# Designing a nanobody against a bacterial cytochrome c domain-containing protein

Target sequence: MKKTAIAVIALTLFAAAGTSLRAGEAAKSAAELEKEKAMKEPFANDLGPDKLDVSAYPKEAQEGYKALQAKCTVCHTASRPLNSQFVEADGKDAGARDANAAKMMKEDADYAKSKFVWQLEGGIWQRYVKRMMNKPGCTVTKDDGKKIWTFLAHDSRARKTGANKASWKAHREKLLADFKAKFPKRYEELYAEKH

Starting nanobody, numbered sequentially along the chain: QVQLQESGGGLVQAGGSLRLSCAASGNINSNYFMGWYRQAPGKEREFVAGIISDFTVYADSVKGRFTISRDNAKNTVYLQMNSLKPEDTAVYYCAAFNFTTLNEYWGQGTQVTVSS

Structure prediction before any mutation:
């Protein structure tokens, strides 16, 4: 007679209850999960402003800024790209941009030795935009991606070099100092002087 | 609109000191970098020292000799220049840069002359 059947029923009920609790966690969208992951590993950039006045920029760069604000902030804050050390040199193609980056660093040693203030490369924003477009839940089209790249590349030269070199250096160094105070272990991982 | 007025320039012997002042009129907020620049005859304008909030930065050529400071109550930025050298001779300009709007403002300059 049936004492074994009662024990099996009780064990089945426990397994069903445990399984139903896990289903609630799987309801988050891919974009929400990616944003949570990105924000668990902060950067000094995240402590900076999340908006700019781009009214003086070329039209395509202004369109790229709007696309960045509308579509890229689903995955992380706008502060992350807007306050980055990335500078993309100007040039007609990738080779010219790489050559111009090398020339700038040769003519001004600050760009070469202050890599956490300036990371100057010919394709750094292009690669960033491609990586962002490949993230789960990203809705950035190829056309939007080109406009976002145009904005980020232009903005990086406009705000970080030339007449704004000193003000940008002060801004980045302040962000790094504030970040060290707030996240000392994370600062050591990302920014401790290694080169 | 921001207007900047420098003062405190003059003639001083090498090893001496001067204090420059930059009085700002208008709304200066935490988005402004306030800086000192200088231009010697026949040379390009170069950065000297700057301040954003309470964070200061210096050109290598002036570190340890020059000190930038701010008095928010007077809306004024100062450059204390010690151990002056003849190569510090230049017109000194105060500048304000808003790093989120790219607005920039310049004073008219004050002459500093350091004799040997």
């Amino acid at each position: 007679m049936k004492k074994t059947a009662i024990a099996v029923i009780a064990l089945t009920l426990f397994a069903a209850a445990g399984t139903s609790l896990r289903a609630g966690e799987a309801a988050k969208s891919a974009a929400e999960l990616e944003k949570e992951k990105a924000m668990k590993e902060p950067f000094a950039n995240d402590l900076g402003p999340d908006k700019l006045d781009v009214s003086a920029y070329p039209k395509e760069a202004q369109e790229g800024y709007k696309a960045l604000q509308a579509k890229c902030t689903v995955c992380h804050t706008a502060s992350r790209p807007l306050n980055s050390q990335f500078v993309e040199a100007d040039g007609k193609d990738a080779g010219a941009r790489d050559a111009n980056a090398a020339k700038m660093m040769k003519e001004d040693a600050d760009y070469a030795k202050s890599k956490f203030v300036w990371q100057l490369e010919g394709g750094i924003w292009q690669r960033y935009v491609k990586r962002m477009m490949n993230k789960p839940g990203c809705t950035v089209t190829k056309d939007d991606g080109k406009k976002i790249w145009t904005f980020l590349a232009h903005d990086s030269r406009a705000r970080k070099t030339g007449a704004n070199k000193a003000s940008w250096k002060a801004h980045r160094e302040k962000l790094l100092a504030d970040f060290k105070a707030k996240f000392p272990k994370r600062y050591e991982e990302l920014y401790a002087e290694k080169h | 609109q921001v207007q900047l007025q420098e003062s405190g320039g003059g003639l001083v012997q090498a090893g001496g000191s001067l204090r420059l002042s930059c009085a700002a009129s208008g709304n200066i907020n935490s988005n402004y970098f306030m800086g000192w620049y200088r231009q010697a005859p026949g040379k390009e304008r170069e950065f000297v020292a700057g301040i954003i909030s309470d964070f200061t930065v210096y050109a290598d050529s002036v570190k340890g000799r020059f000190t930038i400071s701010r008095d928010n109550a007077k809306n004024t930025v100062y450059l204390q220049m010690n151990s002056l050298k003849p190569e510090d001779t230049a017109v000194y300009y105060c500048a304000a840069f808003n790093f989120t709007t790219l607005n920039e403002y310049w004073g008219q300059g004050t002459q500093v002359t350091v004799s040997s």

All structures and effects described here come from calculation rather than experiment.

## 1. I52→W

In the starting design, our first reference, CDR2 residue I52 rests against A170 and K174 on a target helix. The variant I52→W is strongly disfavored by the calculation, and no reliable complex is predicted. Alanine's small side chain lets a partner approach the helix closely, probably leaving too little room for tryptophan.

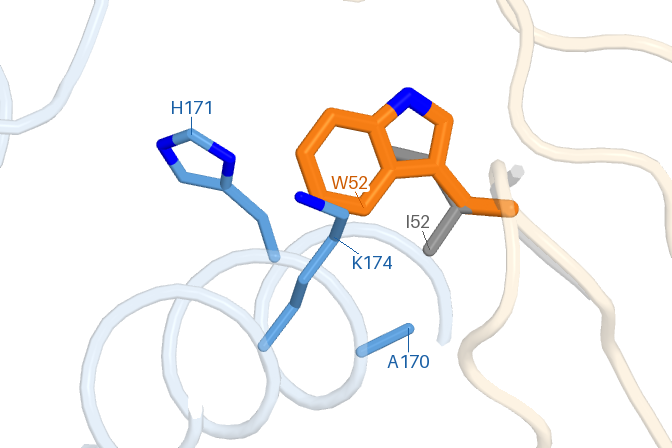
I52→W is overlaid on the reference pose near A170, H171 and K174, with the old side chain gray, the new one orange and target residues blue. Each close-up shows one of several predicted models, with close polar atoms joined by dashes; some don't hold up in repeat predictions, and the text doesn't count them.

## 2. F97→L, F99→W and T100→N

These mutations lie in CDR3. F97 touches the target's S167, F99 meets P49 and H171, and T100 contacts P49 while forming a backbone-to-backbone hydrogen bond with D53. The variant comes out far behind in the prediction, with its placement uncertain. Reshaping so much of the loop may spoil its fit, but no single mutation can be blamed.

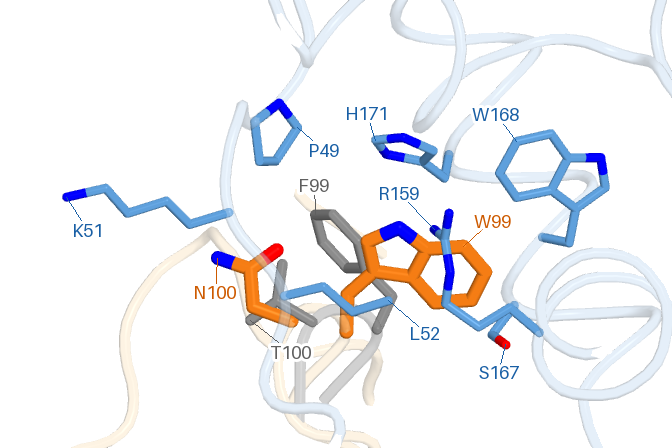
F99→W and T100→N are shown near target residues P49, L52, S167 and H171.

## 3. F33→R, F55→Y and L102→S

F33 in CDR1 covers the target's A166, S167 and A170. F55 in CDR2 lies along E173, K174 and A177, and L102 in CDR3 meets the target's Y57 and R159. The calculation heavily disfavors this variant and gives it no dependable binding mode. Each mutation adds polarity to a hydrophobic side chain's site, which may weaken packing across the interface.

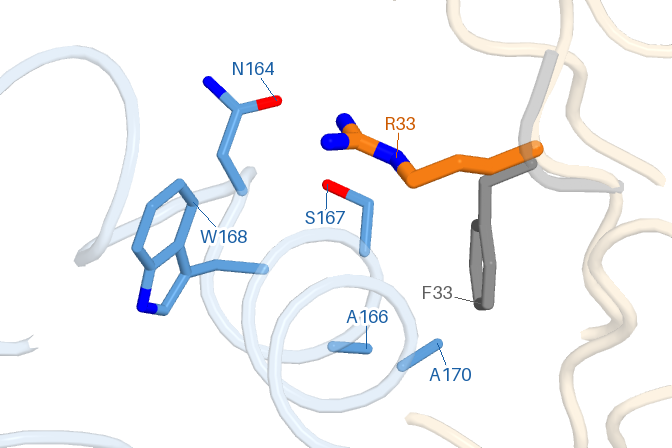
F33→R is overlaid on the reference pose near target residues A166, S167 and A170.

## 4. I52→Y

Tyrosine replaces the isoleucine that contacts the target's A170 and K174. The variant falls far behind the reference in the prediction and cannot be placed reliably. With tryptophan giving the same result, the site appears to suit a compact aliphatic group better than a large ring.

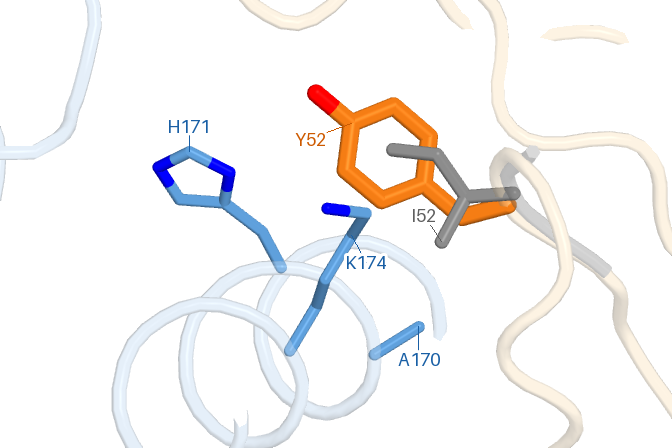
I52→Y is shown beside target residues A170, H171 and K174.

## 5. V57→P, F97→L and T100→I

The binder's V57, in CDR2, touches the target's A170, while F97 meets S167 and T100 sits by P49 and D53. This combination is strongly disfavored by the calculation, leaving the complex ill defined. Proline restricts the backbone and removes its amide hydrogen, so it could distort CDR2, although either CDR3 mutation might also be responsible.

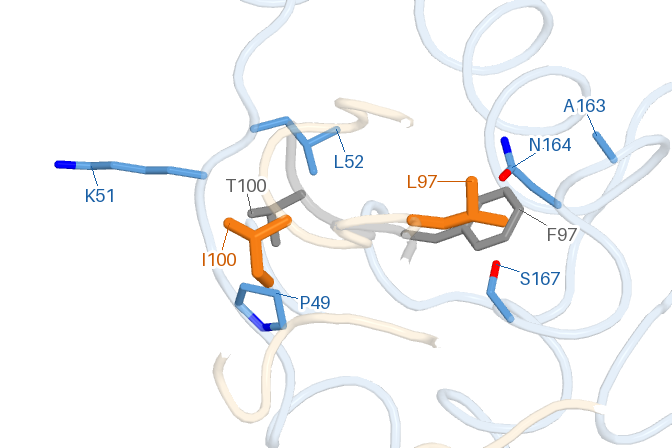
T100→I and F97→L are shown with target residues P49, L52, A163 and S167.

## 6. F55→Q

The F55 ring lies against the target's E173, K174 and A177. With glutamine in its place, the variant comes out far behind, and the prediction finds no convincing arrangement. Glutamate and lysine have charged tips but nonpolar stems, and glutamine may cover those stems less well than phenylalanine.

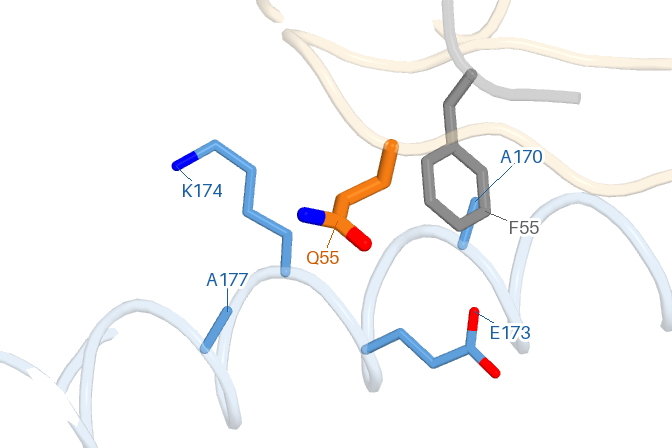
F55→Q is shown near target residues A170, E173, K174 and A177.

## 7. F33→R

Here F33, which covers the target's A166, S167 and A170, is mutated alone. The calculation disfavors the variant by a wide margin and yields no trustworthy complex. These small, uncharged residues probably welcome a flat ring while offering little to compensate a buried charge. This mutation could by itself account for the result of variant 3.

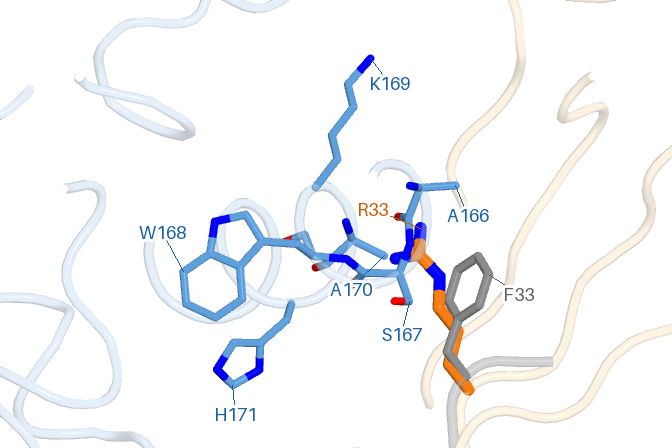
F33→R is overlaid on the reference pose beside target residues A166, S167, K169 and A170.

## 8. F33→R, T100→E and L102→Y

The arginine mutation at the target's A166–A170 patch is joined by changes to T100, next to P49 and D53, and L102, against the target's Y57 and R159. The variant ends up far behind in the prediction, without a settled orientation. Since F33→R is so costly alone, we learn only that the other mutations do not rescue it.

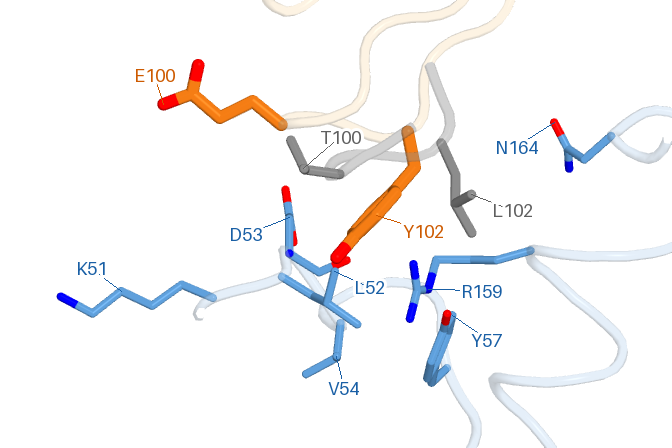
L102→Y and T100→E are overlaid on the reference pose near target residues L52, D53, Y57 and R159.

## 9. F33→I, T100→L and T101→R

F33 covers the target helix around S167, while T100 and its CDR3 neighbor T101 meet the target loop carrying D53. The calculation strongly disfavors this variant, and its position on the target is unclear. Arginine could in principle pair with D53, but any benefit may be outweighed by losing the ring at 33 or crowding the loop.

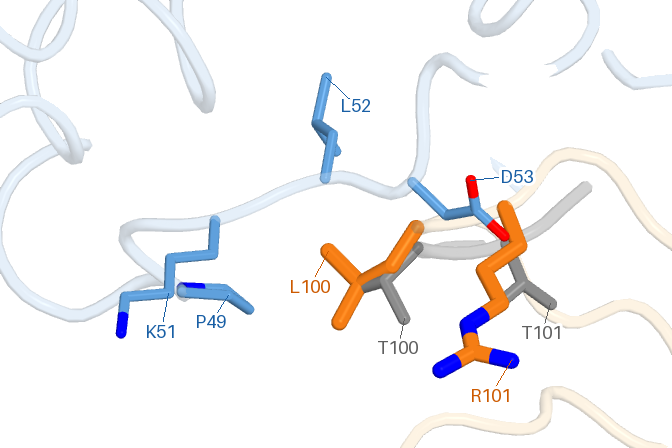
T100→L and T101→R are shown by target residues P49, K51, L52 and D53.

## 10. F55→M, F97→S and T101→D

In the reference, F55 contacts the target's E173, K174 and A177, F97 contacts S167, and T101 contacts D53. The variant comes out far behind, with no reliable predicted complex. It removes two aromatic rings and puts a negative charge near an aspartate, so lost packing and repulsion are both plausible causes.

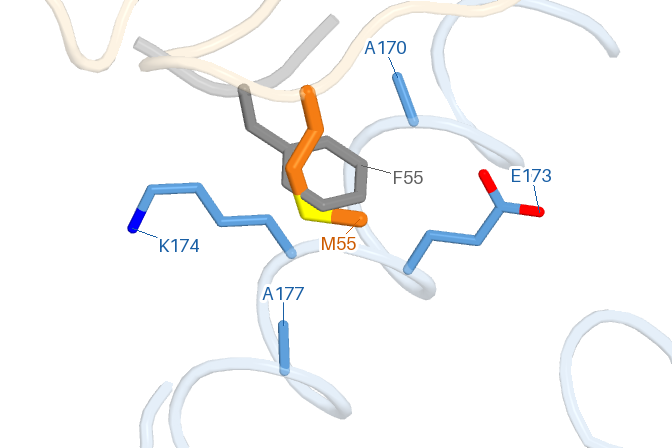
F55→M is shown with target residues A170, E173, K174 and A177.

## 11. F99→L

F99 bridges P49 in a target loop and H171 in a target helix. The leucine variant is favored by the calculation and becomes the reference. L99 keeps the H171 contact and exchanges P49 for S167, while the binder's F97 gains a contact with A163. A smaller side chain that remains hydrophobic may let CDR3 settle more comfortably against the helix.

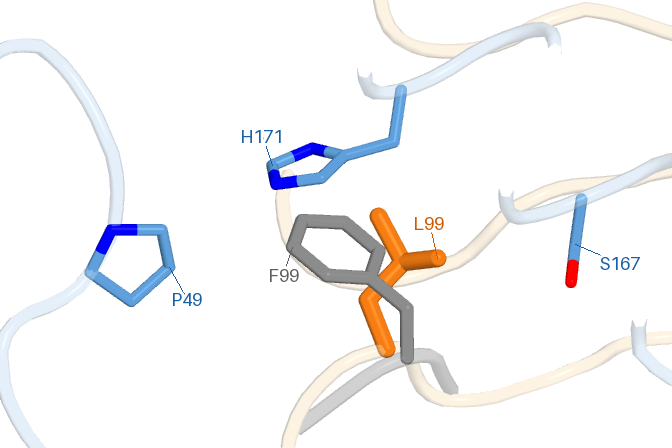
F99→L is shown among target residues P49, S167 and H171.

## 12. F55→I

In the new reference, which carries L99, F55 touches the target's E173 and K174. Changing it to isoleucine puts the variant far behind in the prediction, with no well-defined complex. Hydrophobicity alone is evidently insufficient in this setting, perhaps because the shorter, branched side chain cannot reproduce the ring's fit.

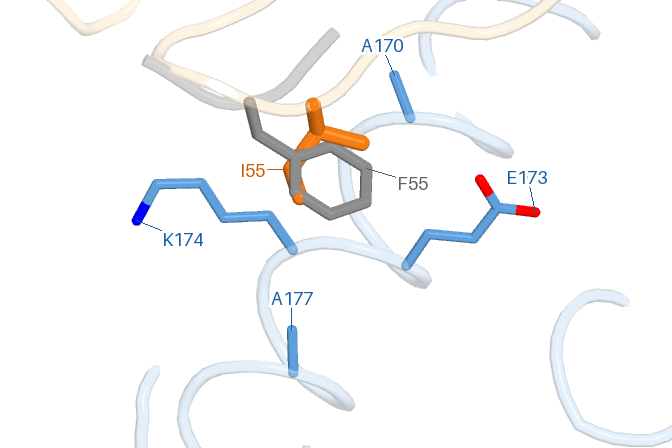
F55→I is shown beside target residues A170, E173, K174 and A177.

## 13. F55→L, L99→M and T101→R

F55 meets the target's E173 and K174, L99 meets S167 and H171, and T101 meets D53. This variant is heavily disfavored by the calculation and has no dependable placement. Losing the ring at 55 may contribute, as in the single mutations there, but the effects of methionine and arginine cannot be separated from it.

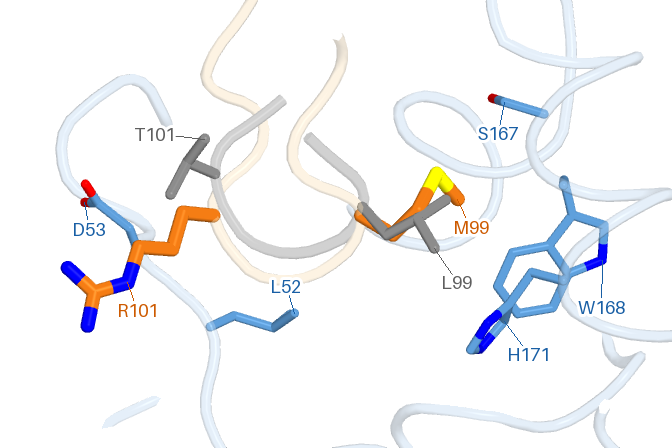
L99→M and T101→R are shown near target residues L52, D53, S167 and H171.

## 14. L99→H

Histidine replaces the leucine lying against the target's S167 and H171. The variant comes out behind in the prediction. H99 still touches H171 and now forms a hydrogen bond with it, but the S167 contact disappears. A polar group must give up water to enter an interface, and the new bond may not repay that cost.

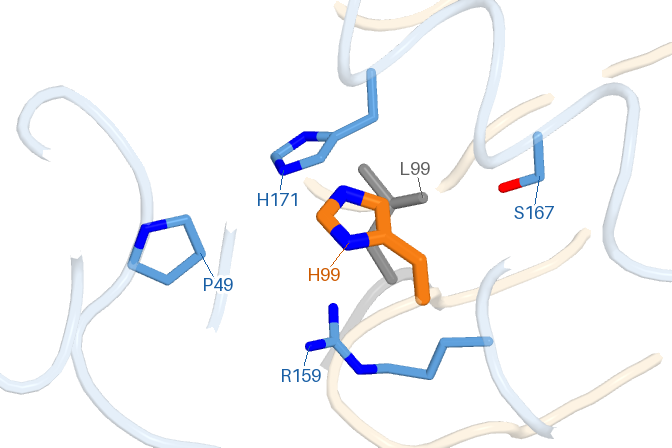
H99, from L99→H, is shown with target residues P49, S167 and H171.

## 15. D54→E, F55→I and F97→Y

D54 in CDR2 has no persistent target contact, F55 touches the target's E173 and K174, and F97 now touches A163. The calculation favors this variant, and all three mutations join L99 in the reference.

E54 remains out of contact, I55 reaches A170 as well as E173 and K174, and Y97 lies against S167. The binder's S53, V57 and L102 gain contacts with the target's K174, K169 and L52, respectively. Meanwhile L99 loses S167, T100 loses a contact with L52, and T101 loses D53.

The pattern suggests that CDR2 sits more fully against the helix. Because F55→I alone is strongly disfavored, its effect must depend on one or both accompanying mutations, and none can take the credit individually.

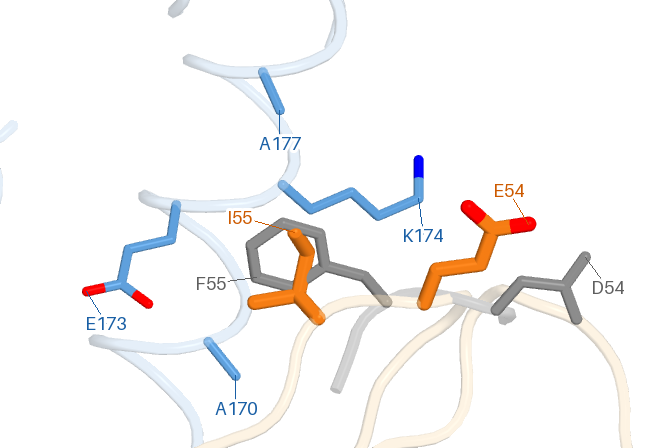
F55→I and D54→E are shown near target residues A170, E173, K174 and A177.

## 16. E104→N

E104 in CDR3 makes no lasting contact with the target. Replacing it with asparagine brings the variant out ahead in the prediction, and N104 is carried into the reference. The new residue has no steady contact either, and L102 loses its contact with the target's L52. The contacts do not explain the gain, though removing a charge might affect the loop's shape or electrostatics.

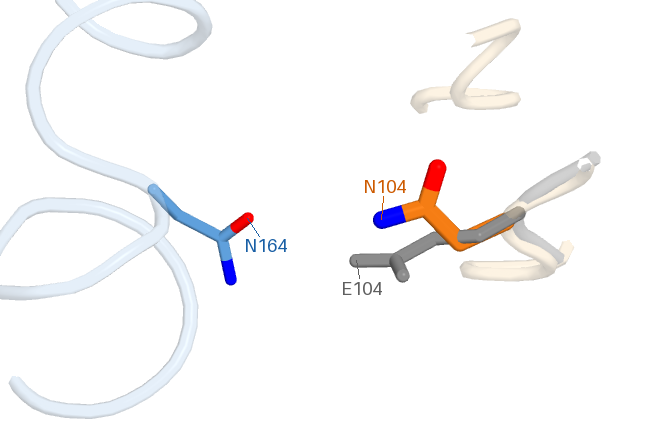
E104→N is shown with target residue N164.

## 17. L99→R

In this reference, L99 rests against the target's H171. Arginine here is strongly disfavored by the calculation. R99 touches H171 and hydrogen-bonds to it, and the binder's I52 also reaches H171, but Y97 loses a contact with the target's N164. As with histidine, a hydrogen bond does not make up for replacing leucine, and a long, charged side chain is probably harder still to accommodate.

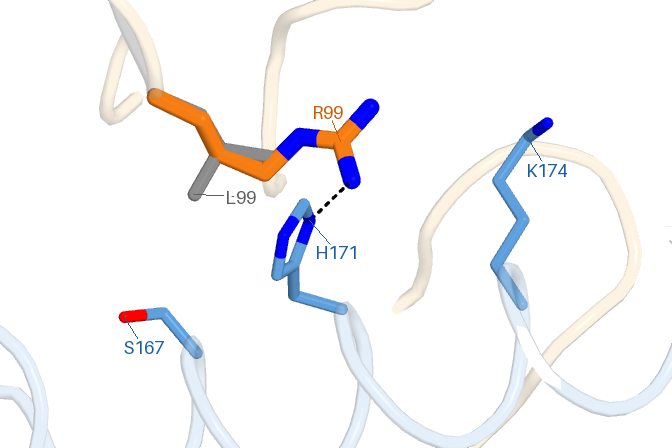
L99→R is shown near target residues S167, H171 and K174.

## 18. I55→E

I55 lies across the target's A170, E173 and K174. The glutamate variant finishes far behind in the prediction, with no credible binding mode. Although it could pair with K174, it would also approach the negative E173 and remove nonpolar cover from the helix, which likely outweighs that attraction.

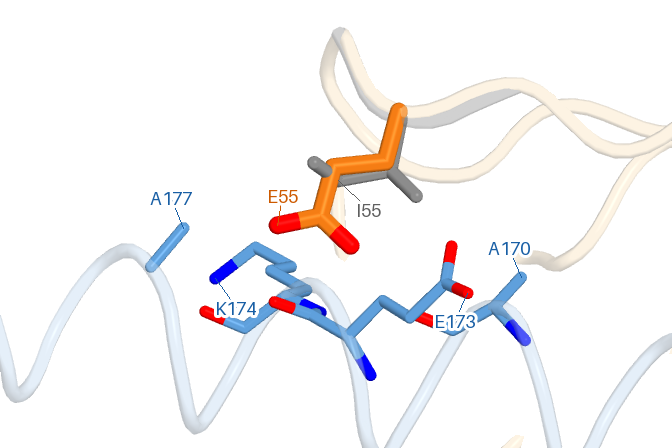
I55→E is overlaid on the reference pose by target residues A170, E173, K174 and A177.

## What the predictions favor

The best design is variant 16, carrying D54→E, F55→I, F97→Y, F99→L and E104→N. It comes out far ahead of the starting nanobody, with a confidently predicted interface.

Final sequence: QVQLQESGGGLVQAGGSLRLSCAASGNINSNYFMGWYRQAPGKEREFVAGIISEITVYADSVKGRFTISRDNAKNTVYLQMNSLKPEDTAVYYCAAYNLTTLNNYWGQGTQVTVSS

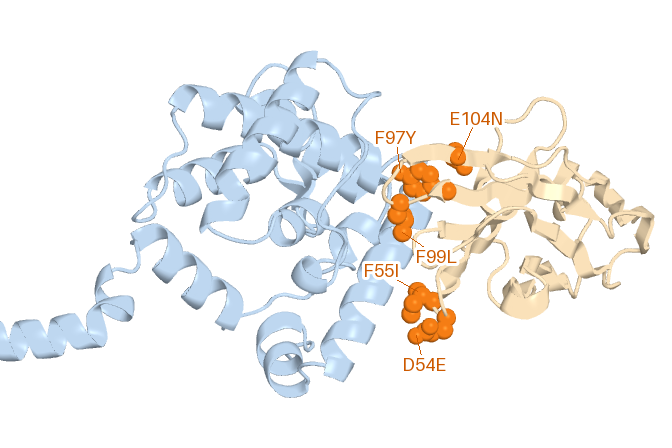
The final complex is shown with the target pale blue, the binder pale orange and side chains that differ from the start as orange spheres.

The predictions favor close, largely hydrophobic coverage of the target helix from A166 to K174. The binder's F33 spreads a flat ring over A166, S167 and A170, supported by framework residue F47 at A166. Compact aliphatic side chains, I52 and V57, flank the target's A170, and the binder's S53 touches K174. Position 55 appears to need a nonpolar group of suitable shape: phenylalanine serves in the starting context, and isoleucine is favored only in the company of E54 and Y97.

In CDR3, the favored design keeps an aromatic residue at 97, against the target's N164 and S167, and leucine at 99, against H171. T100 retains its P49 contact and backbone hydrogen bond to D53, and L102 meets the target's Y57 and R159, although neither position is tested alone. Asparagine is preferred to glutamate at 104, despite lacking a steady contact.

The calculations argue against large rings at 52, arginine at 33, glutamine or glutamate at 55, and histidine or arginine at 99. On this surface, they favor well-fitting nonpolar side chains over polar replacements, even those that add a hydrogen bond.